# Mutating a nanobody against a Bacillaceae tRNA methyltransferase

Target, tRNA methyltransferase from Bacillaceae (possibly a single domain): MNIIQTLVNKKVNNITPKDLLKLSQQYQVYITPDQANKVAAILNGKNYNIYDAEHKKQILAQIENVTSKATAQQIDTIFQKLT

Starting nanobody, numbered sequentially along the chain: QVQLQESGGGLVQAGGSLRLSCAASGYIENIIGIGWYRQAPGKEREFVAAILLEVLKFYADSVKGRFTISRDNAKNTVYLQMNSLKPEDTAVYYCAALLKRHGYFELYWGQGTQVTVSS

Here is the predicted structure of the unmutated complex.
Amino acid sequence: MNIIQTLVNKKVNNITPKDLLKLSQQYQVYITPDQANKVAAILNGKNYNIYDAEHKKQILAQIENVTSKATAQQIDTIFQKLT
Amino acid sequence: QVQLQESGGGLVQAGGSLRLSCAASGYIENIIGIGWYRQAPGKEREFVAAILLEVLKFYADSVKGRFTISRDNAKNTVYLQMNSLKPEDTAVYYCAALLKRHGYFELYWGQGTQVTVSS
């Protein structure tokens, strides 16, 4: 895993609701501040590796549960840009 | 097919500042980010800073708080503002475009610009 992948994993595992709202605005993904809080809670402190297919699948499934299928699909397109 | 044009390097005294520029042209739709790496003589090329997805900023620990990466959306240009420069920052600085491929990142390198920090 190169340095960029390591930094991306570190960012994901420590992502803030503010970061999520910035990304959602940039990519026109509709999430509320409450949803951003819930998504950040899913990701924080879990030591996920988004370059591991099983981890990515688990993340997206949990995100779907606190948002919607449509929102999770939009977030998946952002993950695909990074993976 | 992506072309990177670096500028802004030079000689500066310790404590001084420089701003590096990296202008990207060509097929930029495949670029997910632009970053800066540096290489001092006899050392491996090391990561300095990057901006990904136009909004996510990353810094090496050695430069955090001193260097700032930014992007000019109108010009497809990424800047590295380097403040509080130290002799240890002396290196050739390379702009790098990060292209997403199937399962990995590919780096396209600029030609490099020399930064020399004197005591």

All structures and binding effects here are computational predictions, not laboratory measurements.

## Step 1: I to T at position 28, K to T at position 57

Should this double threonine mutant be considered a predicted gain-of-binding variant?

Result: No, predicted binding is about neutral. Position 28 in CDR1 makes no lasting contact with either side chain. In CDR2, T57 adds a backbone hydrogen bond to target K11. Nearby, the binder gains contacts with target D19 and K22, while its F58 loses target V8. The starting design remains the template, the best design so far, on which the next mutations are made.

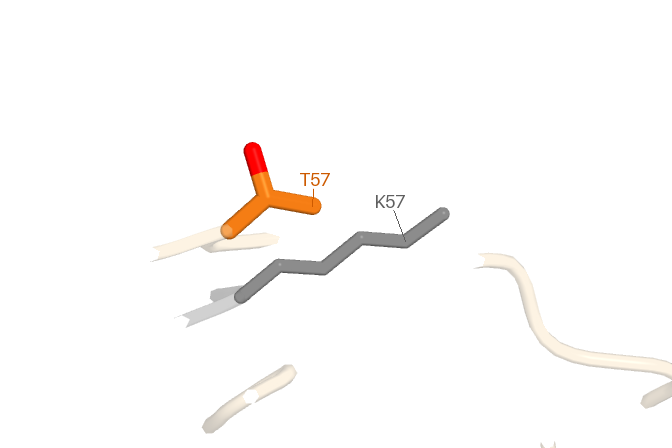
K to T at position 57, old side chain gray and new orange, with no target residue (blue in close-ups) near enough to draw. Dashes in these pictures mark polar contacts in a single prediction; the text counts only contacts that most of the models share.

## Step 2: I to F at position 32, Y to F at position 104

Are these phenylalanines predicted to weaken or strengthen binding?

Result: They weaken predicted binding, so the template stays. Binder I32 (CDR1) only grazes target K81, as binder Y104 (CDR3) does target Q5. The variant cannot be placed reliably on the target, and such light contacts do not explain the loss.

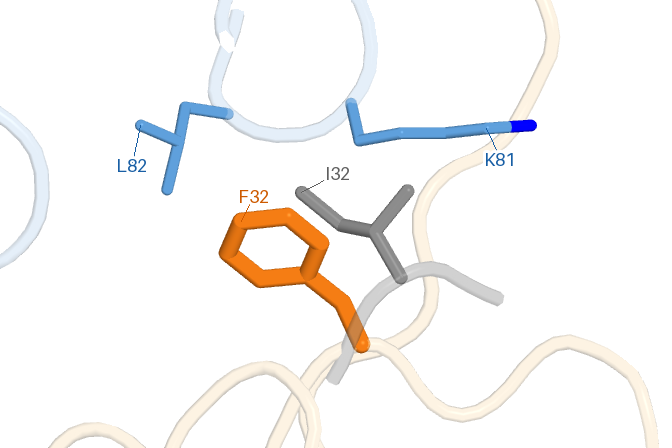
I to F at position 32, with target K81 and L82.

## Step 3: L to W at position 52, Y to T at position 104

Is this pair harmful or helpful to the modelled complex?

Result: Very harmful, and it is dropped. Binder L52 (CDR2) sits just within reach of the hydrophobic target residues I4, V8 and L82. Tryptophan may be too large for that space, but the variant's position is uncertain, and the CDR3 mutation could contribute.

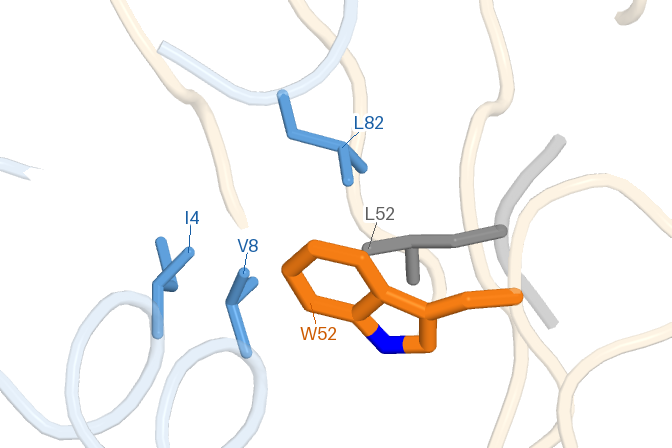
L to W at position 52, with target I4, V8 and L82.

## Step 4: L to V at position 53, L to Y at position 56

Are these CDR2 mutations expected to hold the target more firmly than the template does?

Result: No, far less firmly in the prediction, so both leucines stay. Binder L53 nestles against target L23, Y27, K81 and L82, and binder L56 also meets L23. No dependable arrangement emerges for the variant. The shorter valine may underfill this largely nonpolar patch, or tyrosine may fit poorly beside it.

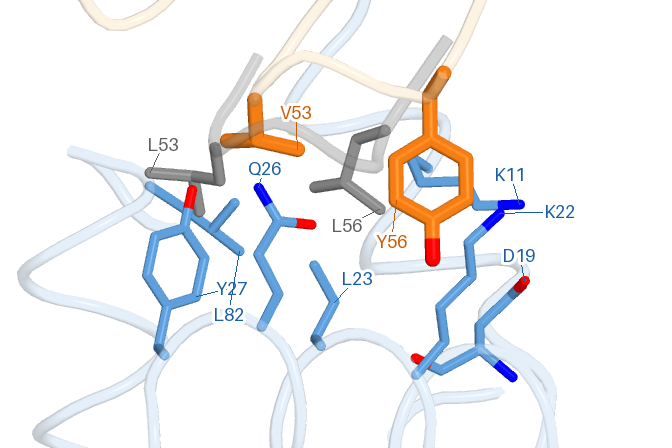
L to V at position 53 and L to Y at position 56, with target residues including L23, Y27 and L82.

## Step 5: L to W at position 53, L to I at position 56

Which is predicted to bind more strongly, this variant or the template?

Result: The template, by a wide margin, and it is kept. Both replacements are hydrophobic, yet the variant finds no convincing placement. This suggests that the surface around target L23 needs a particular shape as well as nonpolar chemistry.

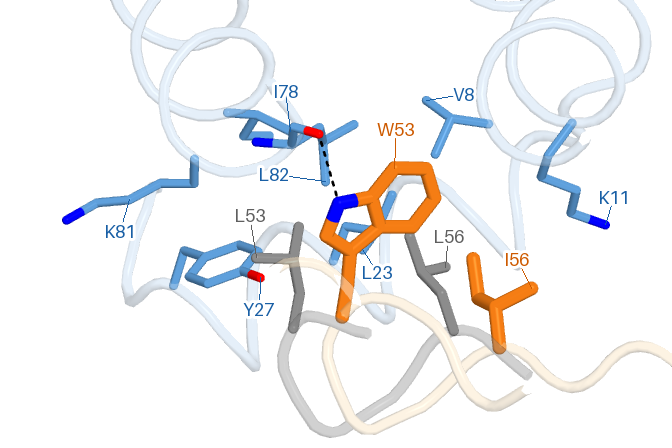
L to W at position 53 and L to I at position 56, with target residues including L23, Y27 and I78.

## Step 6: L to F at position 52

Does this mutation count as a predicted gain of binding?

Result: No, it is about neutral in the prediction, and L52 stays. The ring rests against target I4, L7 and V8, where leucine only skims the surface. However, binder L53, E54 and F58 lose packing against target K81, Q26 and V8 respectively, which may offset the gains here and elsewhere.

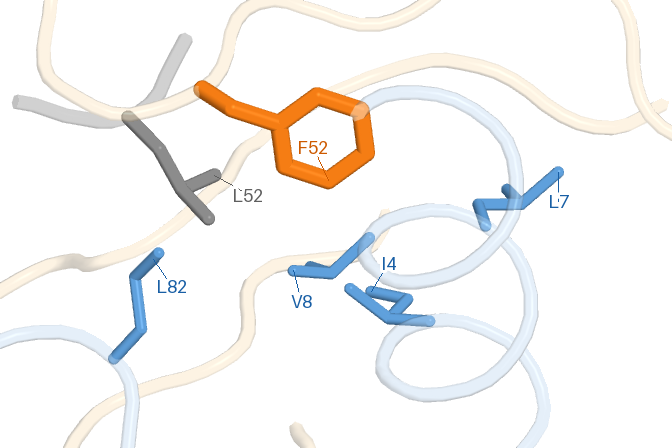
L to F at position 52, with target I4, L7, V8 and L82.

## Step 7: A to G at position 50, L to E at position 53

Do these CDR2 mutations weaken or strengthen computed binding?

Result: They weaken it greatly and are discarded. Binder A50 has no stable contact to lose, whereas glutamate would bring a charge into the nonpolar site among target L23, Y27 and L82. Burying that charge is a plausible cost, though there is no trustworthy model of the complex, and glycine could also loosen the loop.

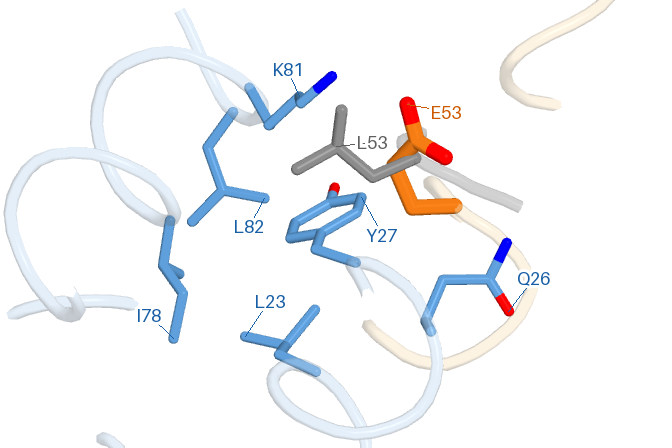
L to E at position 53, with target residues including L23, Y27, K81 and L82.

## Step 8: L to W at position 53, G to T at position 103

Does this pair harm or help the predicted complex?

Result: It harms it severely, and the template stands. Binder G103 (CDR3) brushes target Q5 and T83, while binder L53 is closely surrounded. With no reliable placement for the variant, crowding by tryptophan is only an inference.

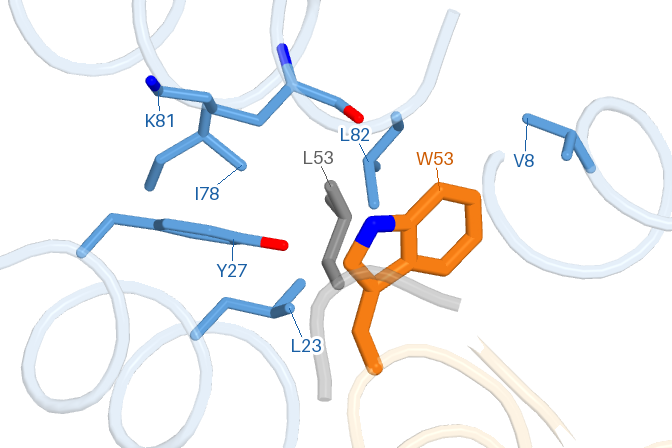
L to W at position 53, with target residues including V8, L23, Y27 and L82.

## Step 9: L to W at position 53, G to N at position 103

With asparagine at 103 instead, is the target predicted to be held more firmly than by the template?

Result: No, far less firmly in the prediction, and neither mutation is kept. The binding geometry is again unresolved. Tryptophan at 53 fares badly with three different partner mutations, which implicates it without isolating it.

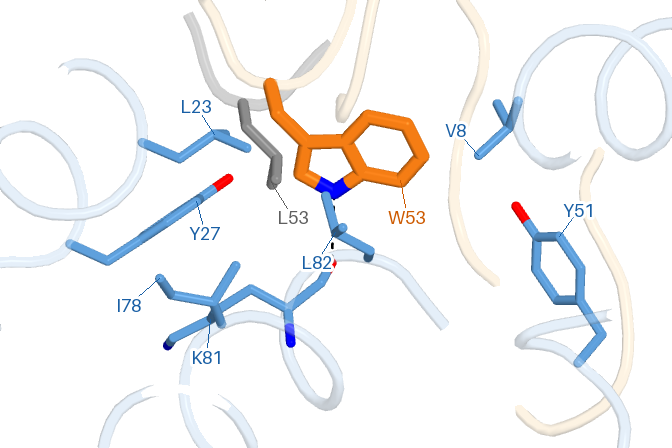
L to W at position 53, with target residues including L23, Y27, Y51 and I78.

## Step 10: L to G at position 52, L to E at position 98

How does this variant rank against the template in predicted binding?

Result: The template is far stronger by prediction, and it stays. Binder L98 (CDR3) leans on target I4, which binder L52 also approaches. The variant has no clear position on the target, perhaps because removing one side chain and charging the other strips hydrophobic cover from I4.

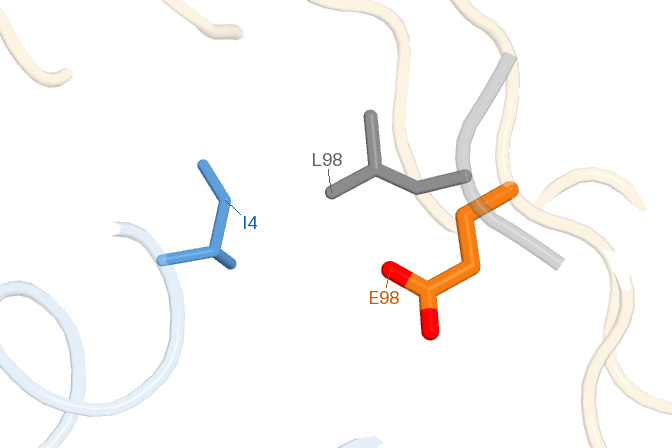
L to E at position 98, with the variant laid onto the template's pose beside target I4.

## Step 11: F to L at position 58, L to E at position 99

Should this pair be considered a predicted gain-of-binding variant?

Result: Yes, it gains predicted binding and becomes the template. In CDR2, L58 keeps the phenylalanine's contacts with target L7 and K11 but gives up V8. Binder V55 now reaches target K22, and binder L56 reaches target K11 and D19, although binder F105 loses target Q5. The smaller leucine may let CDR2 settle closer. Position 99 (CDR3) has no persistent contact before or after, but an indirect effect is possible, so neither mutation takes sole credit.

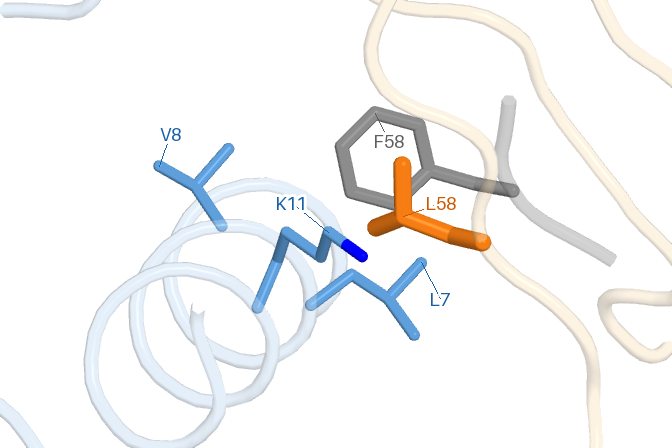
F to L at position 58, with target L7, V8 and K11.

## Step 12: V to E at position 55, L to W at position 56

Are these CDR2 mutations expected to weaken or strengthen binding?

Result: They weaken predicted binding and are set aside. Binder E55 forms a salt bridge with target K22 but lacks valine's contacts with L23 and Q26. Binder W56 trades target D19 for V12 and L82, while binder L53 loses target L23 and binder E54 loses its hydrogen bond to target Q26. The new charge pair apparently cannot repay this disturbance of the loop.

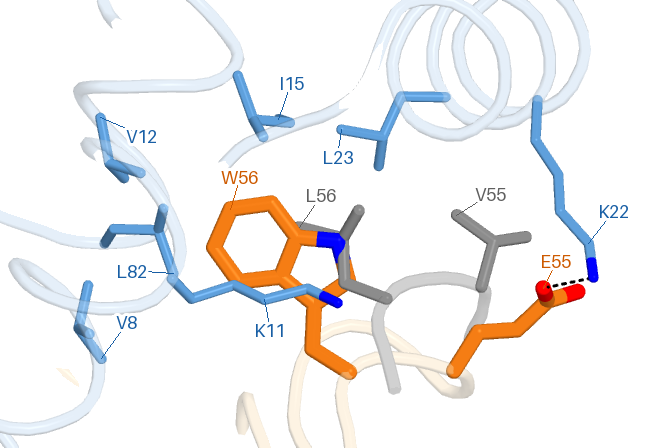
V to E at position 55 and L to W at position 56, with target residues including K11, V12, K22 and L23.

## Step 13: I to H at position 32, L to Y at position 53

Are these mutations harmful or helpful to the computed complex?

Result: Very harmful, so the template is unchanged. Binder Y53 touches target L82 and hydrogen bonds to its backbone, but forfeits leucine's contacts with L23, Y27 and K81. Binder H32 loses isoleucine's light touch on target K81 and L82. A hydrogen bond seems a poor exchange for well-fitted nonpolar packing.

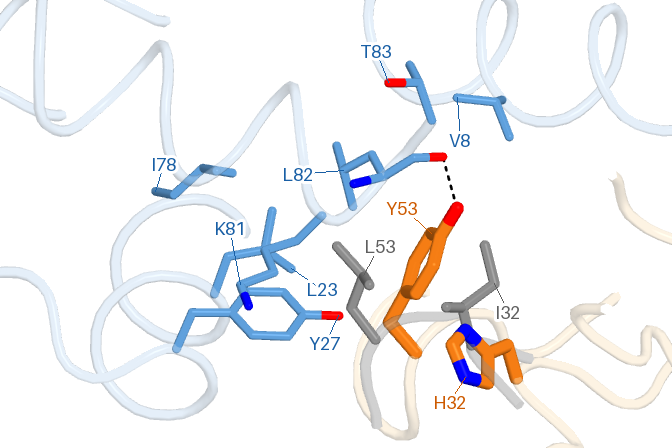
I to H at position 32 and L to Y at position 53, with target residues including L23, Y27, K81 and L82.

## Step 14: V to N at position 55

Does this mutation leave the target more firmly bound in the model?

Result: No, modelled binding is far less firm, and V55 stays. Valine lies against target K22, L23 and Q26, which asparagine hardly reaches. Neighbouring binder L56 also loses target D19 and L23. The loss belongs to this one mutation, and it suggests that a polar amide is a poor match for leucine and the carbon stems of lysine and glutamine on this target helix.

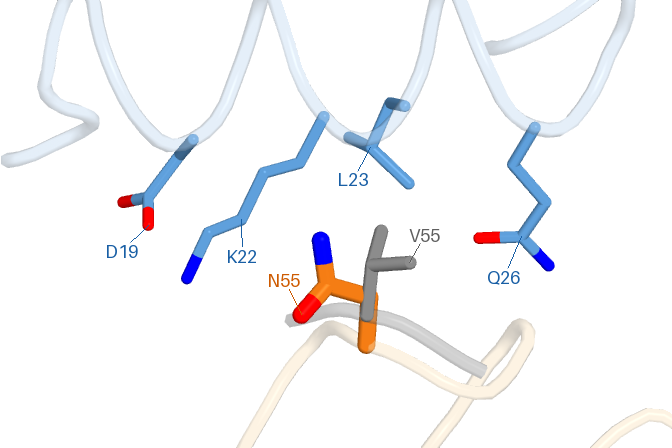
V to N at position 55, with target D19, K22, L23 and Q26.

## Step 15: L to M at position 56, L to M at position 107

Which has the stronger predicted binding, the double methionine variant or the template?

Result: The template, which is retained. Binder M56 (CDR2) keeps target K11 but loses D19 and L23, and binder M107 (CDR3) loses leucine's contact with target I4. Flexible, unbranched methionine may hold these surfaces less steadily, though the two effects cannot be separated.

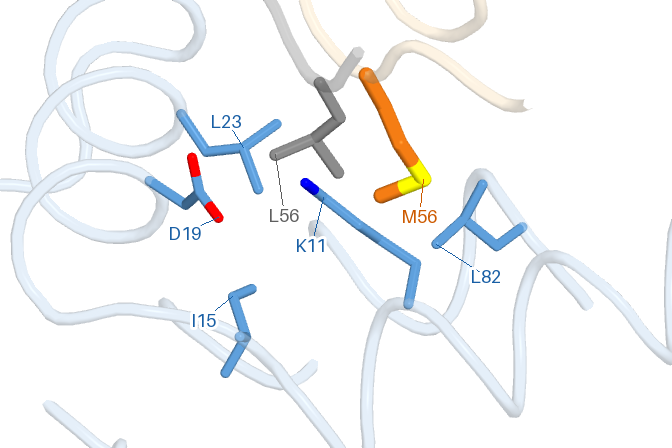
L to M at position 56, with target residues including K11, D19 and L23.

## Step 16: G to F at position 33

Is this CDR1 mutant a predicted gain-of-binding variant?

Result: Yes, predicted binding improves, and it becomes the template. Glycine offers no side chain and no lasting contact, whereas F33 lies against target I4 and L7. Binder Y37, in the framework, gains target I3 and I4, and binder L52 gains target V8, although CDR2 loses some contact with target K11 and Q26. The ring probably fills empty space beside the hydrophobic face of the target's first helix.

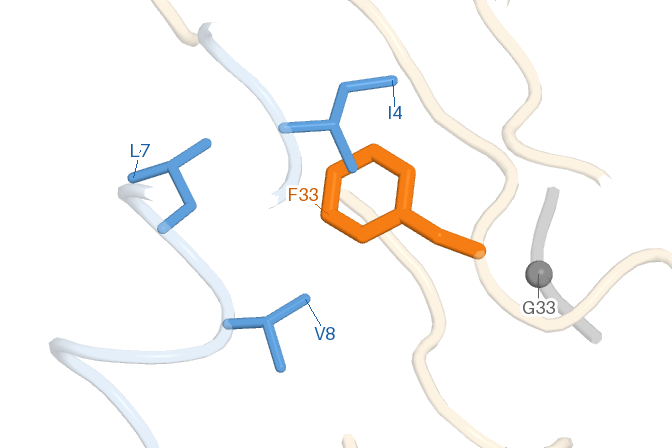
G to F at position 33, with target I4, L7 and V8.

## Step 17: F to L at position 105, E to Y at position 106

Do these CDR3 mutations weaken or strengthen modelled binding?

Result: They strengthen it, and both join the template. Binder L105 retains target Q5 and Y51 while giving up phenylalanine's contacts with L82 and T83. Position 106 does not engage the target consistently in either form. Elsewhere, binder L56 gains target K22 and binder L52 loses target V8. These contacts do not explain the improvement.

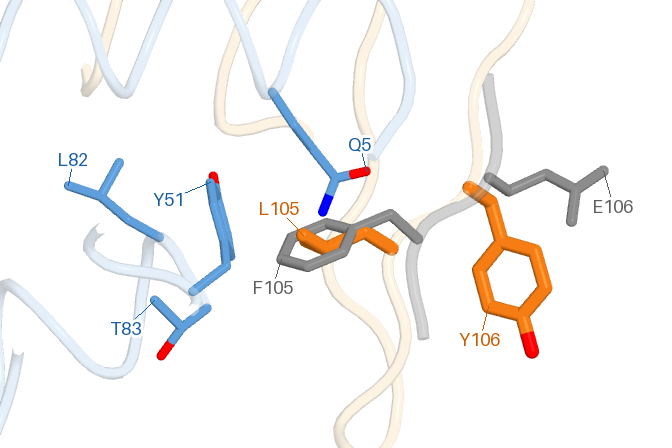
F to L at position 105 and E to Y at position 106, with target Q5, Y51, L82 and T83.

## Step 18: I to L at position 32, K to R at position 100

Is this pair harmful or helpful to the predicted complex?

Result: Harmful, and it is not carried forward. In this template, binder I32 sits snugly against target L82, whereas leucine only grazes K81 and L82. In CDR3, R100 preserves lysine's hydrogen bond to the target Q80 backbone and its contact with T83, and adds K81. Looser packing at 32 is the more visible cost, but arginine cannot be cleared.

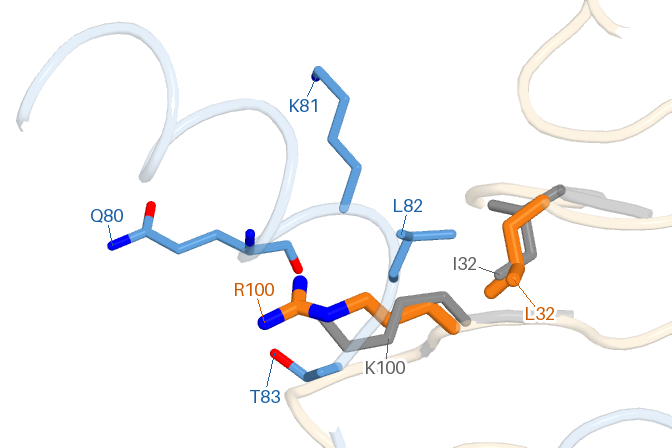
I to L at position 32 and K to R at position 100, with target Q80, K81, L82 and T83.

## Step 19: L to T at position 58, A to V at position 96

Which is expected to bind more strongly, this variant or the template?

Result: The template is predicted to be stronger, and it stays. Binder T58 loses leucine's contact with target K11, perhaps because it is too short and polar to lie along the lysine stem. Binder V96 (CDR3) meets target I4 more fully than alanine does, and binder L52 and L56 pick up target K11, but these gains apparently do not compensate.

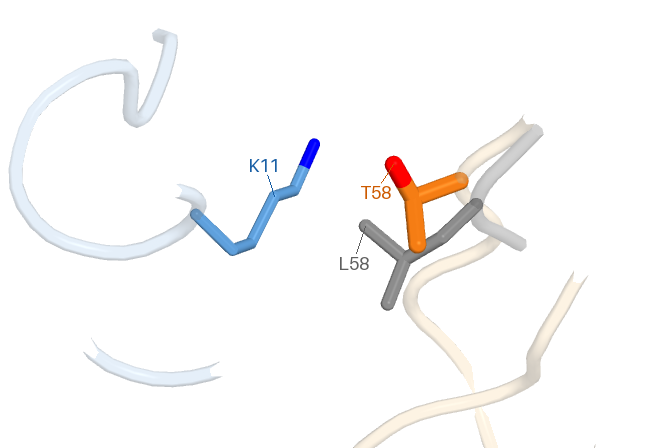
L to T at position 58, with target K11.

## The final design

The best design overall is the template from step 17: QVQLQESGGGLVQAGGSLRLSCAASGYIENIIFIGWYRQAPGKEREFVAAILLEVLKLYADSVKGRFTISRDNAKNTVYLQMNSLKPEDTAVYYCAALEKRHGYLYLYWGQGTQVTVSS

It carries G to F at position 33, F to L at 58, L to E at 99, F to L at 105 and E to Y at 106. Its predicted binding is far better than that of the starting nanobody, and its interface is modelled with confidence.

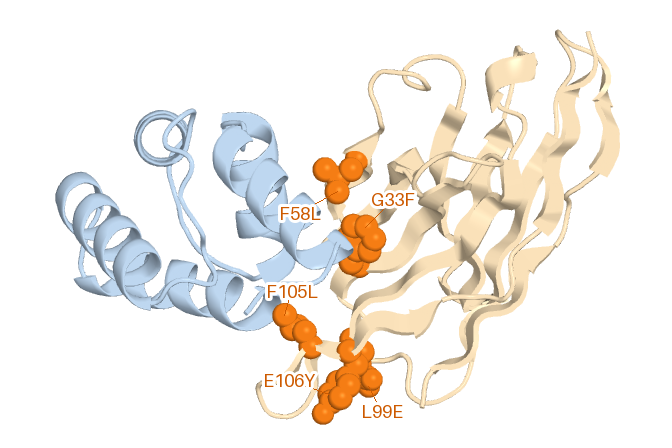
The final complex, target pale blue and binder pale orange, with side chains that differ from the start as orange spheres.

## What does this target want from a binder?

The predictions favor broad hydrophobic cover for target I3, I4 and L7. Binder F33, L98 and L107 supply it, together with framework Y37, F47 and W109. Phenylalanine at 33 is the only improvement traced to a single mutation.

In CDR2 they favor compact, branched, nonpolar side chains: L53 against target L23, Y27 and L82, V55 against target K22 and Q26, L56 against target D19, K22 and L23, and L58 along target K11. Binder I32 covers target L82, and binder L105 meets target Q5 and Y51. Hydrogen bonds complete the interface, including those from binder E54 to target Q26, and from binder Y37 and K100 to the target backbone at I3 and Q80.

The predictions disfavor asparagine at 55 and every tested replacement of L53 or L56, although those leucines only ever change alongside another mutation. Position 52 tolerates phenylalanine, but pairs containing glycine or tryptophan there fare badly. Overall, they favor filling empty space beside hydrophobic target residues over trading existing packing for a salt bridge or hydrogen bond.